Nanobody substitutions against a CHRD domain-containing protein

The target is a CHRD domain-containing protein from Chitinophagaceae: MFQRLTFTVLSVAALAAASCKKSQETVTYAGNNLPLTASQVVPVPASPSPATGNINASYDNTSRTLSYSVTWANTTDSVTSIRVYGPAEAGFQGALVQQFPFNTPAVGTPPRRKSGSFSQTLAVDNTVVKENELLAGLFYVQVFTKASTSVPELRGQILLQRSN

The starting binder is a nanobody, numbered sequentially along its chain: QVQLVESGGGLVQAGGSLRLSCAASGFIFSFNEMGWYRQAPGKEREFVAAILPGGGLTYYADSVKGRFTISRDNAKNTVYLQMNSLKPEDTAVYYCAVKISSSSTTADGKIYWGQGTQVTVSS

Backbone model:
Amino acid sequence: MFQRLTFTVLSVAALAAASCKKSQETVTYAGNNLPLTASQVVPVPASPSPATGNINASYDNTSRTLSYSVTWANTTDSVTSIRVYGPAEAGFQGALVQQFPFNTPAVGTPPRRKSGSFSQTLAVDNTVVKENELLAGLFYVQVFTKASTSVPELRGQILLQRSN
Amino acid sequence: QVQLVESGGGLVQAGGSLRLSCAASGFIFSFNEMGWYRQAPGKEREFVAAILPGGGLTYYADSVKGRFTISRDNAKNTVYLQMNSLKPEDTAVYYCAVKISSSSTTADGKIYWGQGTQVTVSS
């Protein structure tokens, strides 16, 4: 009767060790050259801006941080802020999540900020930004210019796909 | 830590060509605007060219338009400057640059610099 306890303890420890190795794999996601367009703005403008832009984004479930870039060209006036909104599907309005104004004059390269770029991070905390909603493409970027502080010129959904 | 390492500078005769390279690390290369600047002795550093992330949009100083071409290879984390029809006034130290937002409250970027590579154009 005194030999049964020793074998049971060893078996449980071996299974636990194998399970721990599987839980450390990082899943990565990316969105490449995602469109920023006037036609994605809600409501859709009657005379859409000819401006164009794109979003690049990456996310991983270990850092739980979205990194993204925004590029724009040929806006009607200087870009004054970049904002992130959600959750909402394309065609619907969501809540403000991030706002980044430009505080310096529109000088340097490229001049006048009618073309330019911006990059930032967004923490995925599962309260304000929920991972399942981010991975479902429910967060979006909007680009604002001097033409209006409340009406964006460009919008684009942050569409992510697993990259590993 | 942002690191930018230029190469490809040297001595060339007027009318000749050089290709500069800049190897980048310490940031997400494909997300950031890259550029080239230059500084001649006794002068302020001046803008030469910039390339935006994603779209292939490029900008040039008037003094180099039509002669210089900026490009990038995001797979290699490298930005290039092809310099053709070189003139003695192109003689300078050429600096690779990246513009990165470092503020949690504004969209304004900060420019980070490489150590530079010397380009000398003889007449």

Every structure and binding outcome described here is a computational prediction, not a measurement.

1. Q: In the binder, CDR1 Asn32 hydrogen-bonds to target Ser119, and CDR2 Leu57 grazes target Thr71, Trp72 and Ala73. What does Asn32→Tyr/Leu57→Ile do?
A: It brings a predicted gain and becomes the running best. Tyr32 packs against Ser119, while Ile57 only brushes Ala73. Binder Phe31 adds a backbone hydrogen bond to Ser119, and binder Glu33 a salt bridge to target Arg112, although binder Tyr59 leaves target Pro110. The new polar links may help, but neither substitution can be credited alone.

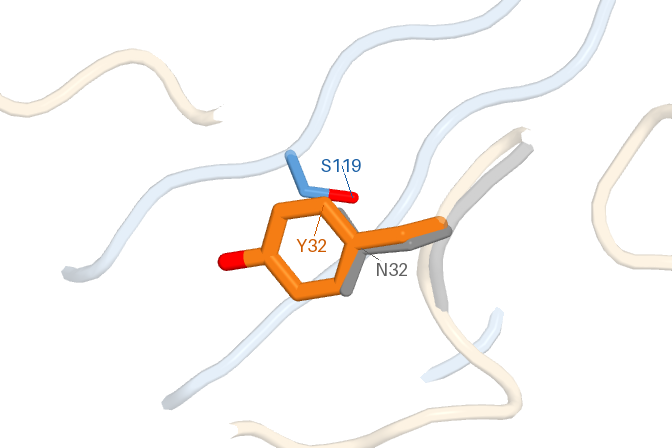
Asn32→Tyr beside target Ser119, with the old side chain gray, the new one orange and the target blue. In every panel, a dashed line is a polar contact in that particular model; the text goes by what most predictions agree on, which may be fewer bonds.

2. Q: Binder Phe31 lies against target Asn56, Ala57, Ser67, Tyr68 and Ser69. In CDR3, Ala107 nestles against target Phe100, Phe102 and Phe118 and forms a backbone hydrogen bond with Pro101. How does Phe31→Leu/Ala107→Gly fare?
A: The predicted loss is large, and no reliable complex emerges. Losing a flat ring and a methyl group probably strips packing from both patches.

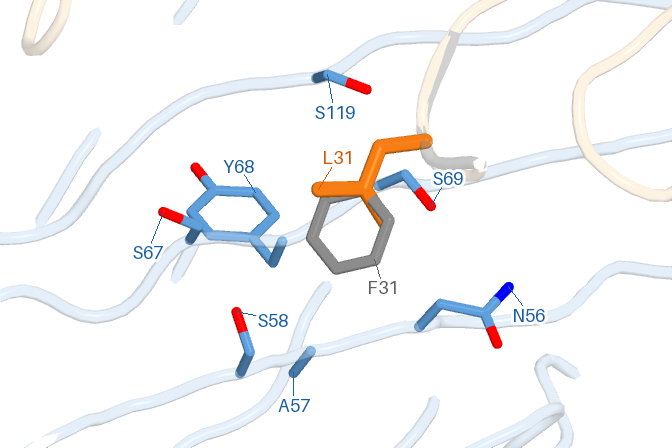
Phe31→Leu overlaid on the earlier pose, near target Asn56, Ser67, Tyr68 and Ser69.

3. Q: In CDR2, Leu52 rests on target Thr71 and Gly116, while Tyr59 touches target Arg112 and hydrogen-bonds to the Ser115 backbone. What follows from Leu52→Arg/Tyr59→Gln?
A: The predicted effect is strongly negative, with no dependable binding position. Flexible polar side chains may replace this packing poorly, and Arg52 would bring positive charge near target Arg112.

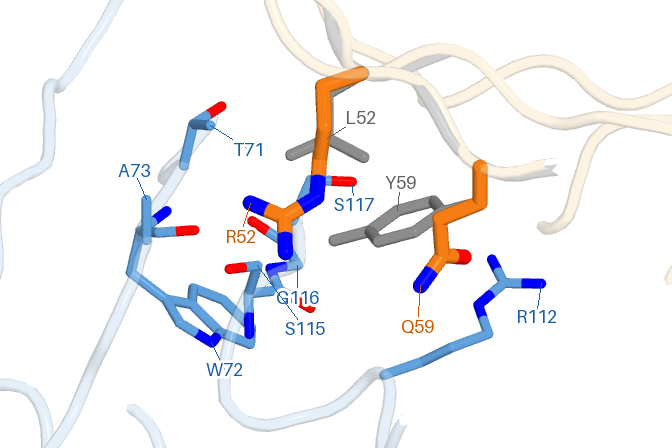
Leu52→Arg/Tyr59→Gln overlaid on the earlier pose, near target Thr71, Arg112, Ser115 and Gly116.

4. Q: Binder Phe31 covers the target strands around Ala57 and Tyr68, and Tyr32 leans on target Ser119. What about Phe31→Ala/Tyr32→Leu?
A: This gives a large predicted loss, and the binder cannot be placed with confidence. Removing both rings likely leaves CDR1 too little surface to lay against the strands.

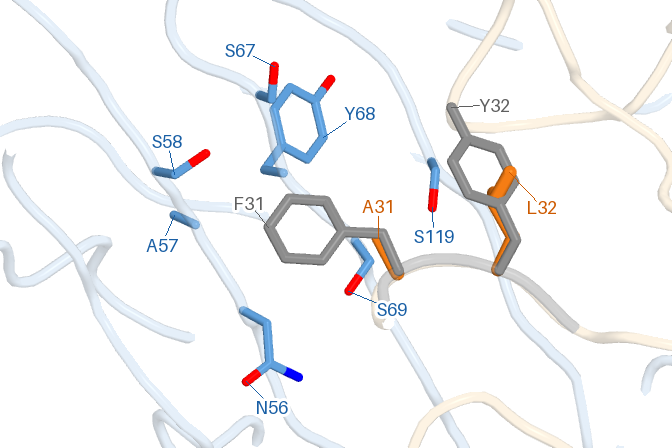
Phe31→Ala/Tyr32→Leu overlaid on the earlier pose, near target Ala57, Tyr68 and Ser119.

5. Q: CDR3 Thr106 only skims target Phe100, Pro101 and Asn103. What is the effect of Thr106→Ser?
A: The predicted effect is positive, and this mutant is the new running best. Ser106 skims the same residues, so the contacts do not explain the gain. Dropping the branching methyl group may let the loop settle more easily.

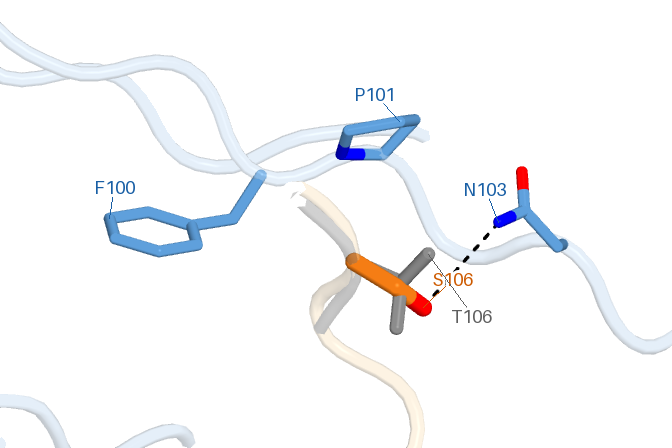
Thr106→Ser beside target Phe100, Pro101 and Asn103.

6. Q: Binder Leu52 sits on target Gly116. CDR3 Asp108 lies along target loop residues Phe102, Asn103 and Thr104, hydrogen-bonding to the backbone of the last two and to the Thr104 side chain. What happens with Leu52→Ser/Asp108→Asn?
A: A large predicted loss follows. The binder shifts, Ser52 merely grazes target Ser117, and Asn108 holds no lasting contact. Binder Ala107 loses target Pro101 and Phe102, and new contacts with target Ser58, Gln98 and Ser115 do not compensate. A carboxylate probably suits the loop's backbone NH groups better than an amide, though Ser52 may share the blame.

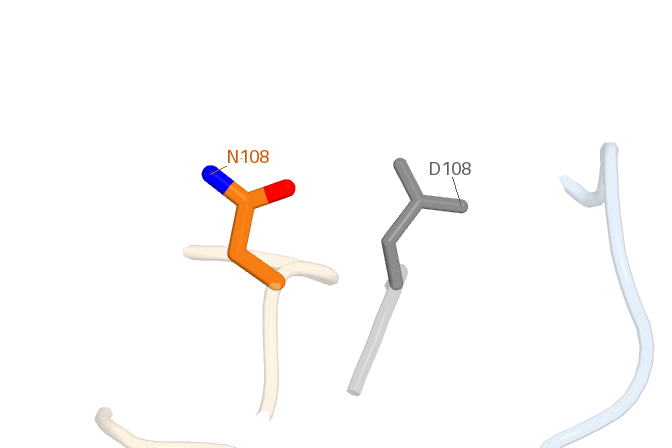
Asp108→Asn with the old binder overlaid on the new pose, and no target residue near enough to draw.

7. Q: In CDR2, Pro53 presses on target Ser117, and Ile57 brushes target Trp72 and Ala73. How does Pro53→Leu/Ile57→Arg compare?
A: The predicted effect is strongly negative, and the complex becomes uncertain. Proline may hold the CDR2 turn in shape, but the long, charged Arg57 could also be at fault.

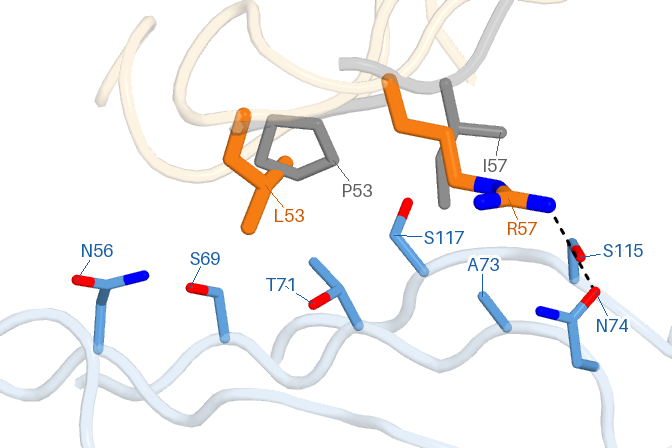
Pro53→Leu/Ile57→Arg near target Thr71, Ala73, Ser115 and Ser117.

8. Q: Binder Tyr59 lies against target Arg112 and Ser115, and Ala107 against target Phe100, Phe102 and Phe118. What comes of Tyr59→Trp/Ala107→Ile?
A: The result is a large predicted loss. Trp59 keeps the packing and reaches target Pro110, but lacks the hydrogen bond to Ser115. Ile107 is away from the phenylalanines, only grazing target Asn103, and binder Asp108 loses much of its hold on the target loop. This suggests that isoleucine is too bulky for the site, though it is not tested alone.

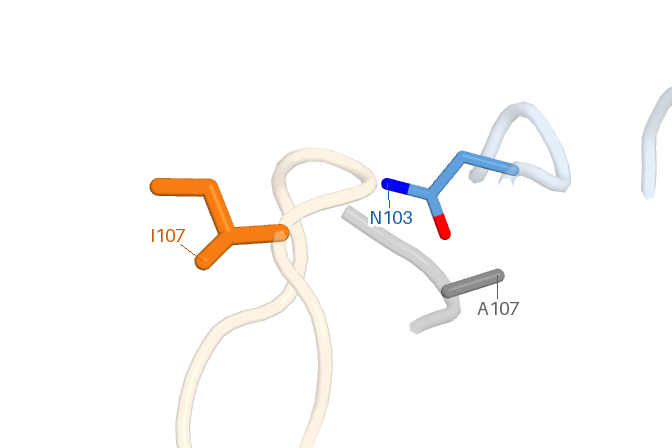
Ala107→Ile beside target Asn103, with the old binder overlaid on the new pose.

9. Q: Binder Leu52 contacts target Gly116, and the Ala107 methyl group meets the target's phenylalanine cluster. What does Leu52→Gly/Ala107→Ser do?
A: It causes a large predicted loss, leaving no trustworthy pose. Glycine removes the side chain at one nonpolar contact and serine puts a hydroxyl at the other, and either could be costly.

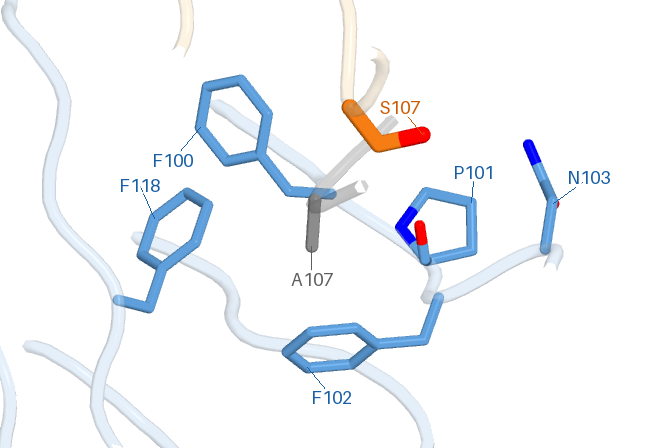
Ala107→Ser overlaid on the earlier pose, near target Phe100, Phe102 and Phe118.

10. Q: CDR3 Ser104 makes only glancing contact with target Gln99 and Phe100. How does Ser104→Val fare?
A: The predicted effect is negative. Val104 touches the same residues just as lightly, so the contacts offer no explanation. Serine may simply suit the loop's shape better.

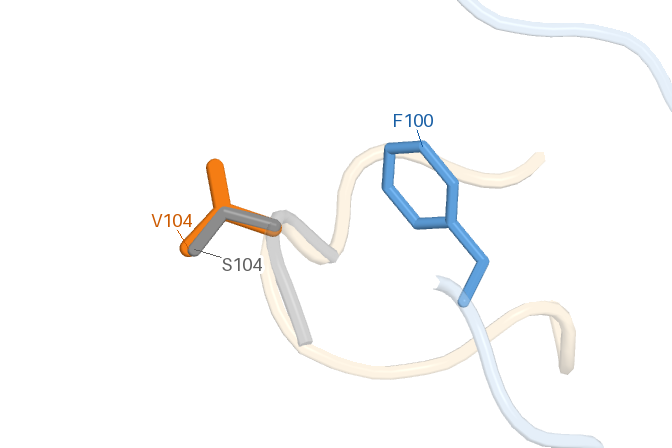
Ser104→Val beside target Phe100.

11. Q: Binder Leu52 lies over Gly116 in a target strand. What is the effect of Leu52→Pro?
A: This substitution alone yields a large predicted loss. Pro52 has no steady hold on the target, and binder Tyr59 loses its contact with Arg112 and its hydrogen bond to Ser115. Proline probably lacks leucine's reach and, next to binder Pro53, may distort CDR2.

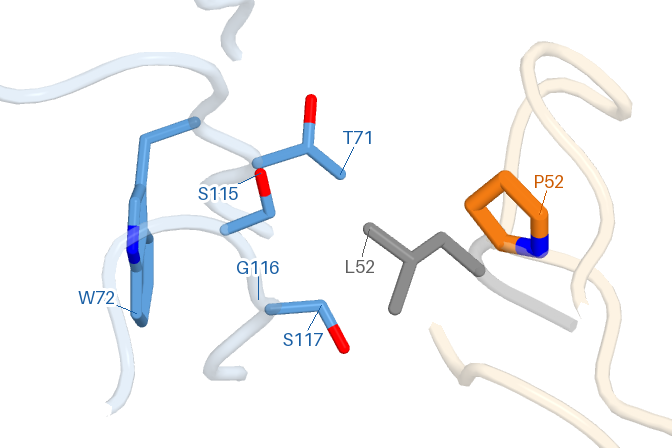
Leu52→Pro near target Thr71, Ser115, Gly116 and Ser117.

12. Q: Binder Phe31 spans the target patch around Ala57 and Tyr68, with Tyr32 against target Ser119. What follows from Phe31→Asp/Tyr32→His?
A: The predicted effect is strongly negative, and no convincing complex forms. Aspartate would likely have to shed water against an uncharged patch while covering less of it. The part played by His32 cannot be separated.

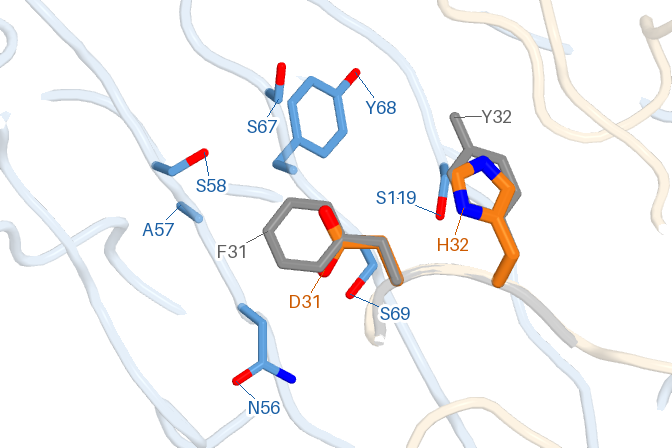
Phe31→Asp/Tyr32→His overlaid on the earlier pose, near target Ala57, Tyr68 and Ser119.

13. Q: Binder Leu52 meets the target at Gly116, which has no side chain. What happens with Leu52→Asn?
A: There is a predicted loss, milder than with proline. Asn52 makes no lasting contact, and binder Tyr59 again slips off target Arg112. Because asparagine is close to leucine in size, nonpolar character seems to matter here, perhaps also for positioning Tyr59.

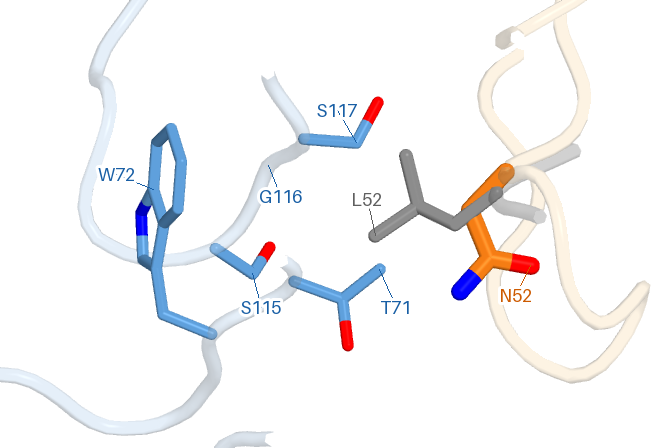
Leu52→Asn near target Thr71, Ser115, Gly116 and Ser117.

14. Q: CDR1 Glu33 forms a salt bridge with target Arg112, and CDR3 Ser102 brushes target Gln120. What about Glu33→Asp/Ser102→Asn?
A: The pair produces a large predicted loss. Asp33 hydrogen-bonds to target Ser117 in place of the salt bridge, Asn102 has no steady partner, and binder Tyr59 moves from Arg112 to target Thr109. Aspartate keeps the charge but is probably too short to hold the arginine, though Asn102 may contribute.

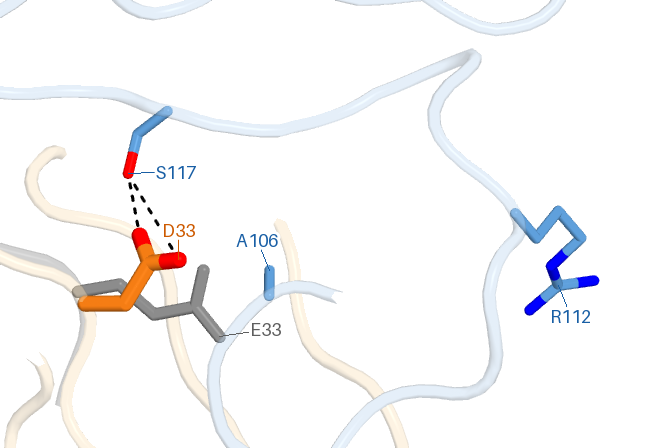
Glu33→Asp near target Ala106, Arg112 and Ser117.

15. Q: Binder Pro53 rests on target Ser117, and Tyr59 on target Arg112 and Ser115. How does Pro53→Thr/Tyr59→Ser compare?
A: With a large predicted loss, the binder's position becomes unreliable. CDR2 gives up a rigid residue and a broad aromatic face at once, and both plausibly matter.

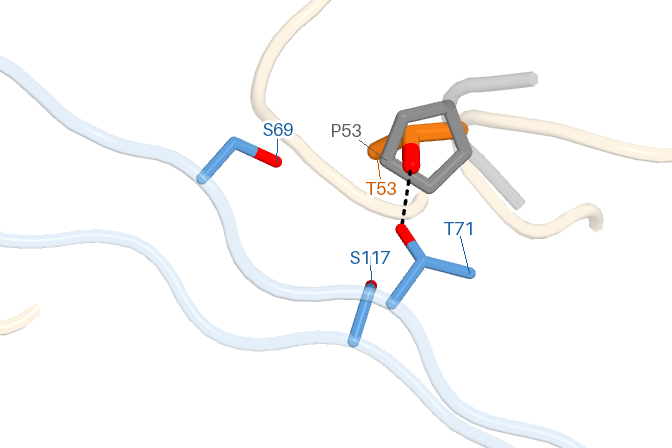
Pro53→Thr near target Ser69, Thr71 and Ser117.

16. Q: Binder Phe31 covers target Asn56, Ala57, Ser67, Tyr68 and Ser69, and its backbone hydrogen-bonds to Ser119. What does Phe31→Trp do?
A: The predicted effect is negative. Trp31 extends to target Ser58, and its backbone bonds to Ser69 instead. The binder shifts, picking up contacts with target Ser115, Gln120 and Thr121, but its Ala107 loses target Pro101, Phe102 and Phe118. The larger ring seems to gain local coverage at the expense of the CDR3 fit.

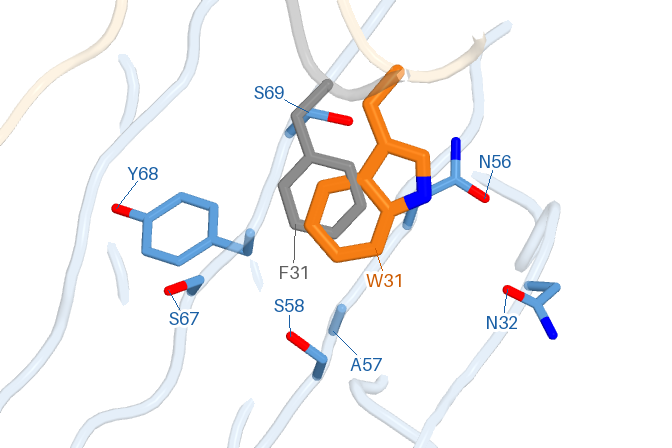
Phe31→Trp beside target Asn56, Ser58, Ser67, Tyr68 and Ser69.

17. Q: In CDR3, Ser102 grazes target Gln120, and Ser104 grazes target Gln99 and Phe100. What comes of Ser102→Thr/Ser104→Gly?
A: A predicted loss results, and neither new residue touches the target steadily. The lost contacts are faint, so a change in loop shape or flexibility may be the cause.

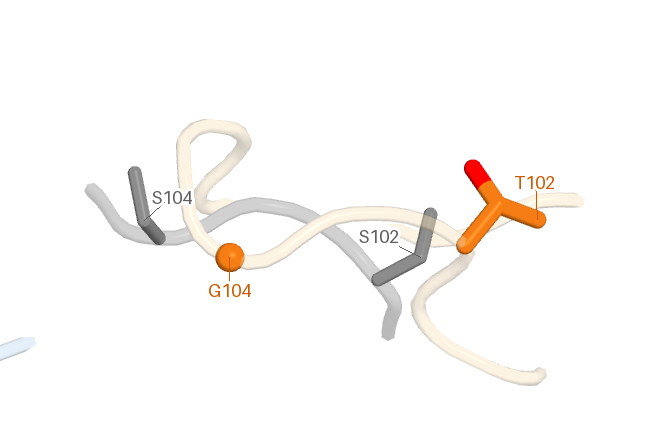
Ser102→Thr/Ser104→Gly with the old binder overlaid on the new pose, and no target residue near enough to draw.

18. Q: Binder Tyr59 lies against target Arg112 and Ser115 and hydrogen-bonds to the Ser115 backbone, while CDR3 Ile111 has no steady target contact. How does Tyr59→Phe/Ile111→Tyr fare?
A: It gives a predicted gain and becomes the running best. Phe59 keeps the packing without the hydrogen bond, suggesting that the ring matters more than the hydroxyl. Tyr111 has no steady target contact either. The contacts do not explain the gain, which could come from either substitution.

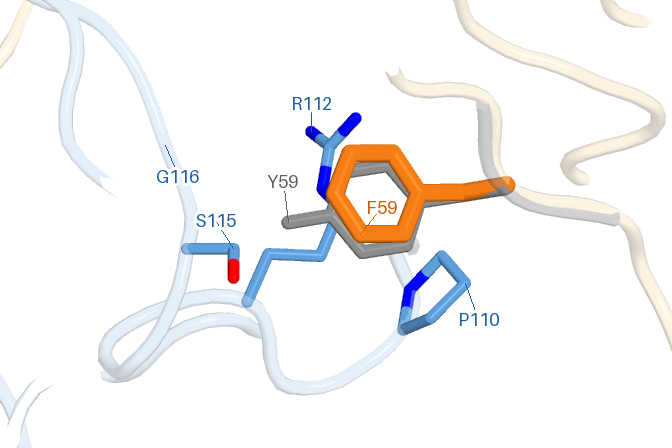
Tyr59→Phe near target Pro110, Arg112, Ser115 and Gly116.

The best design overall carries Asn32→Tyr/Leu57→Ile/Tyr59→Phe/Thr106→Ser/Ile111→Tyr, with a confidently modelled interface and a large predicted gain over the start: QVQLVESGGGLVQAGGSLRLSCAASGFIFSFYEMGWYRQAPGKEREFVAAILPGGGITFYADSVKGRFTISRDNAKNTVYLQMNSLKPEDTAVYYCAVKISSSSTSADGKYYWGQGTQVTVSS

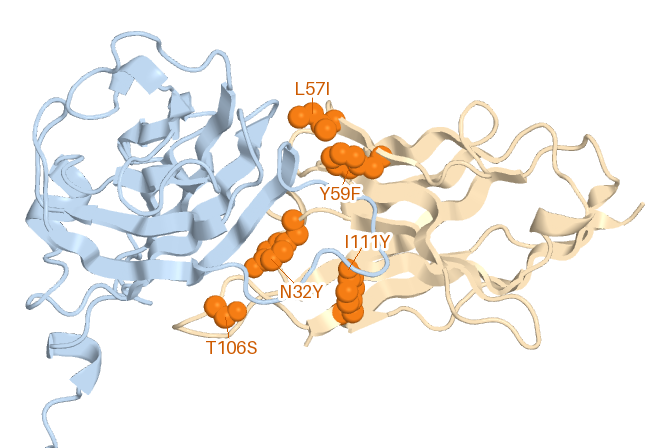
The whole final complex, with the target pale blue, the binder pale orange and the side chains that differ from the start as orange spheres.

What does this target want from a binder? In CDR1, the predictions favor phenylalanine at 31, lying across the target strands around Ala57 and Tyr68, with its backbone hydrogen-bonded to Ser69 and Ser119. They also favor Tyr32 against target Ser119, and at 33 a glutamate long enough to reach target Arg112. In CDR2, they favor nonpolar Leu52 over target Gly116, rigid Pro53 on Ser117, and a phenyl ring at 59 against Arg112 and Ser115.

In CDR3, the favored residues are small, nonpolar Ala107 against the target's phenylalanine cluster and Asp108 accepting hydrogen bonds from the target loop at Asn103 and Thr104. Serines suit the stretch leading up to them: in the final model, binder Ser103 makes a backbone hydrogen bond to target Gln120, and binder Ser106 a hydrogen bond to target Asn103.

On the evidence of single substitutions, the predictions disfavor tryptophan at binder position 31, proline or asparagine at 52, and valine at 104. Less certainly, because they come only in pairs, they also disfavor removing the ring at 31 or 59, shortening Glu33, replacing Pro53 or Ala107, and neutralizing Asp108.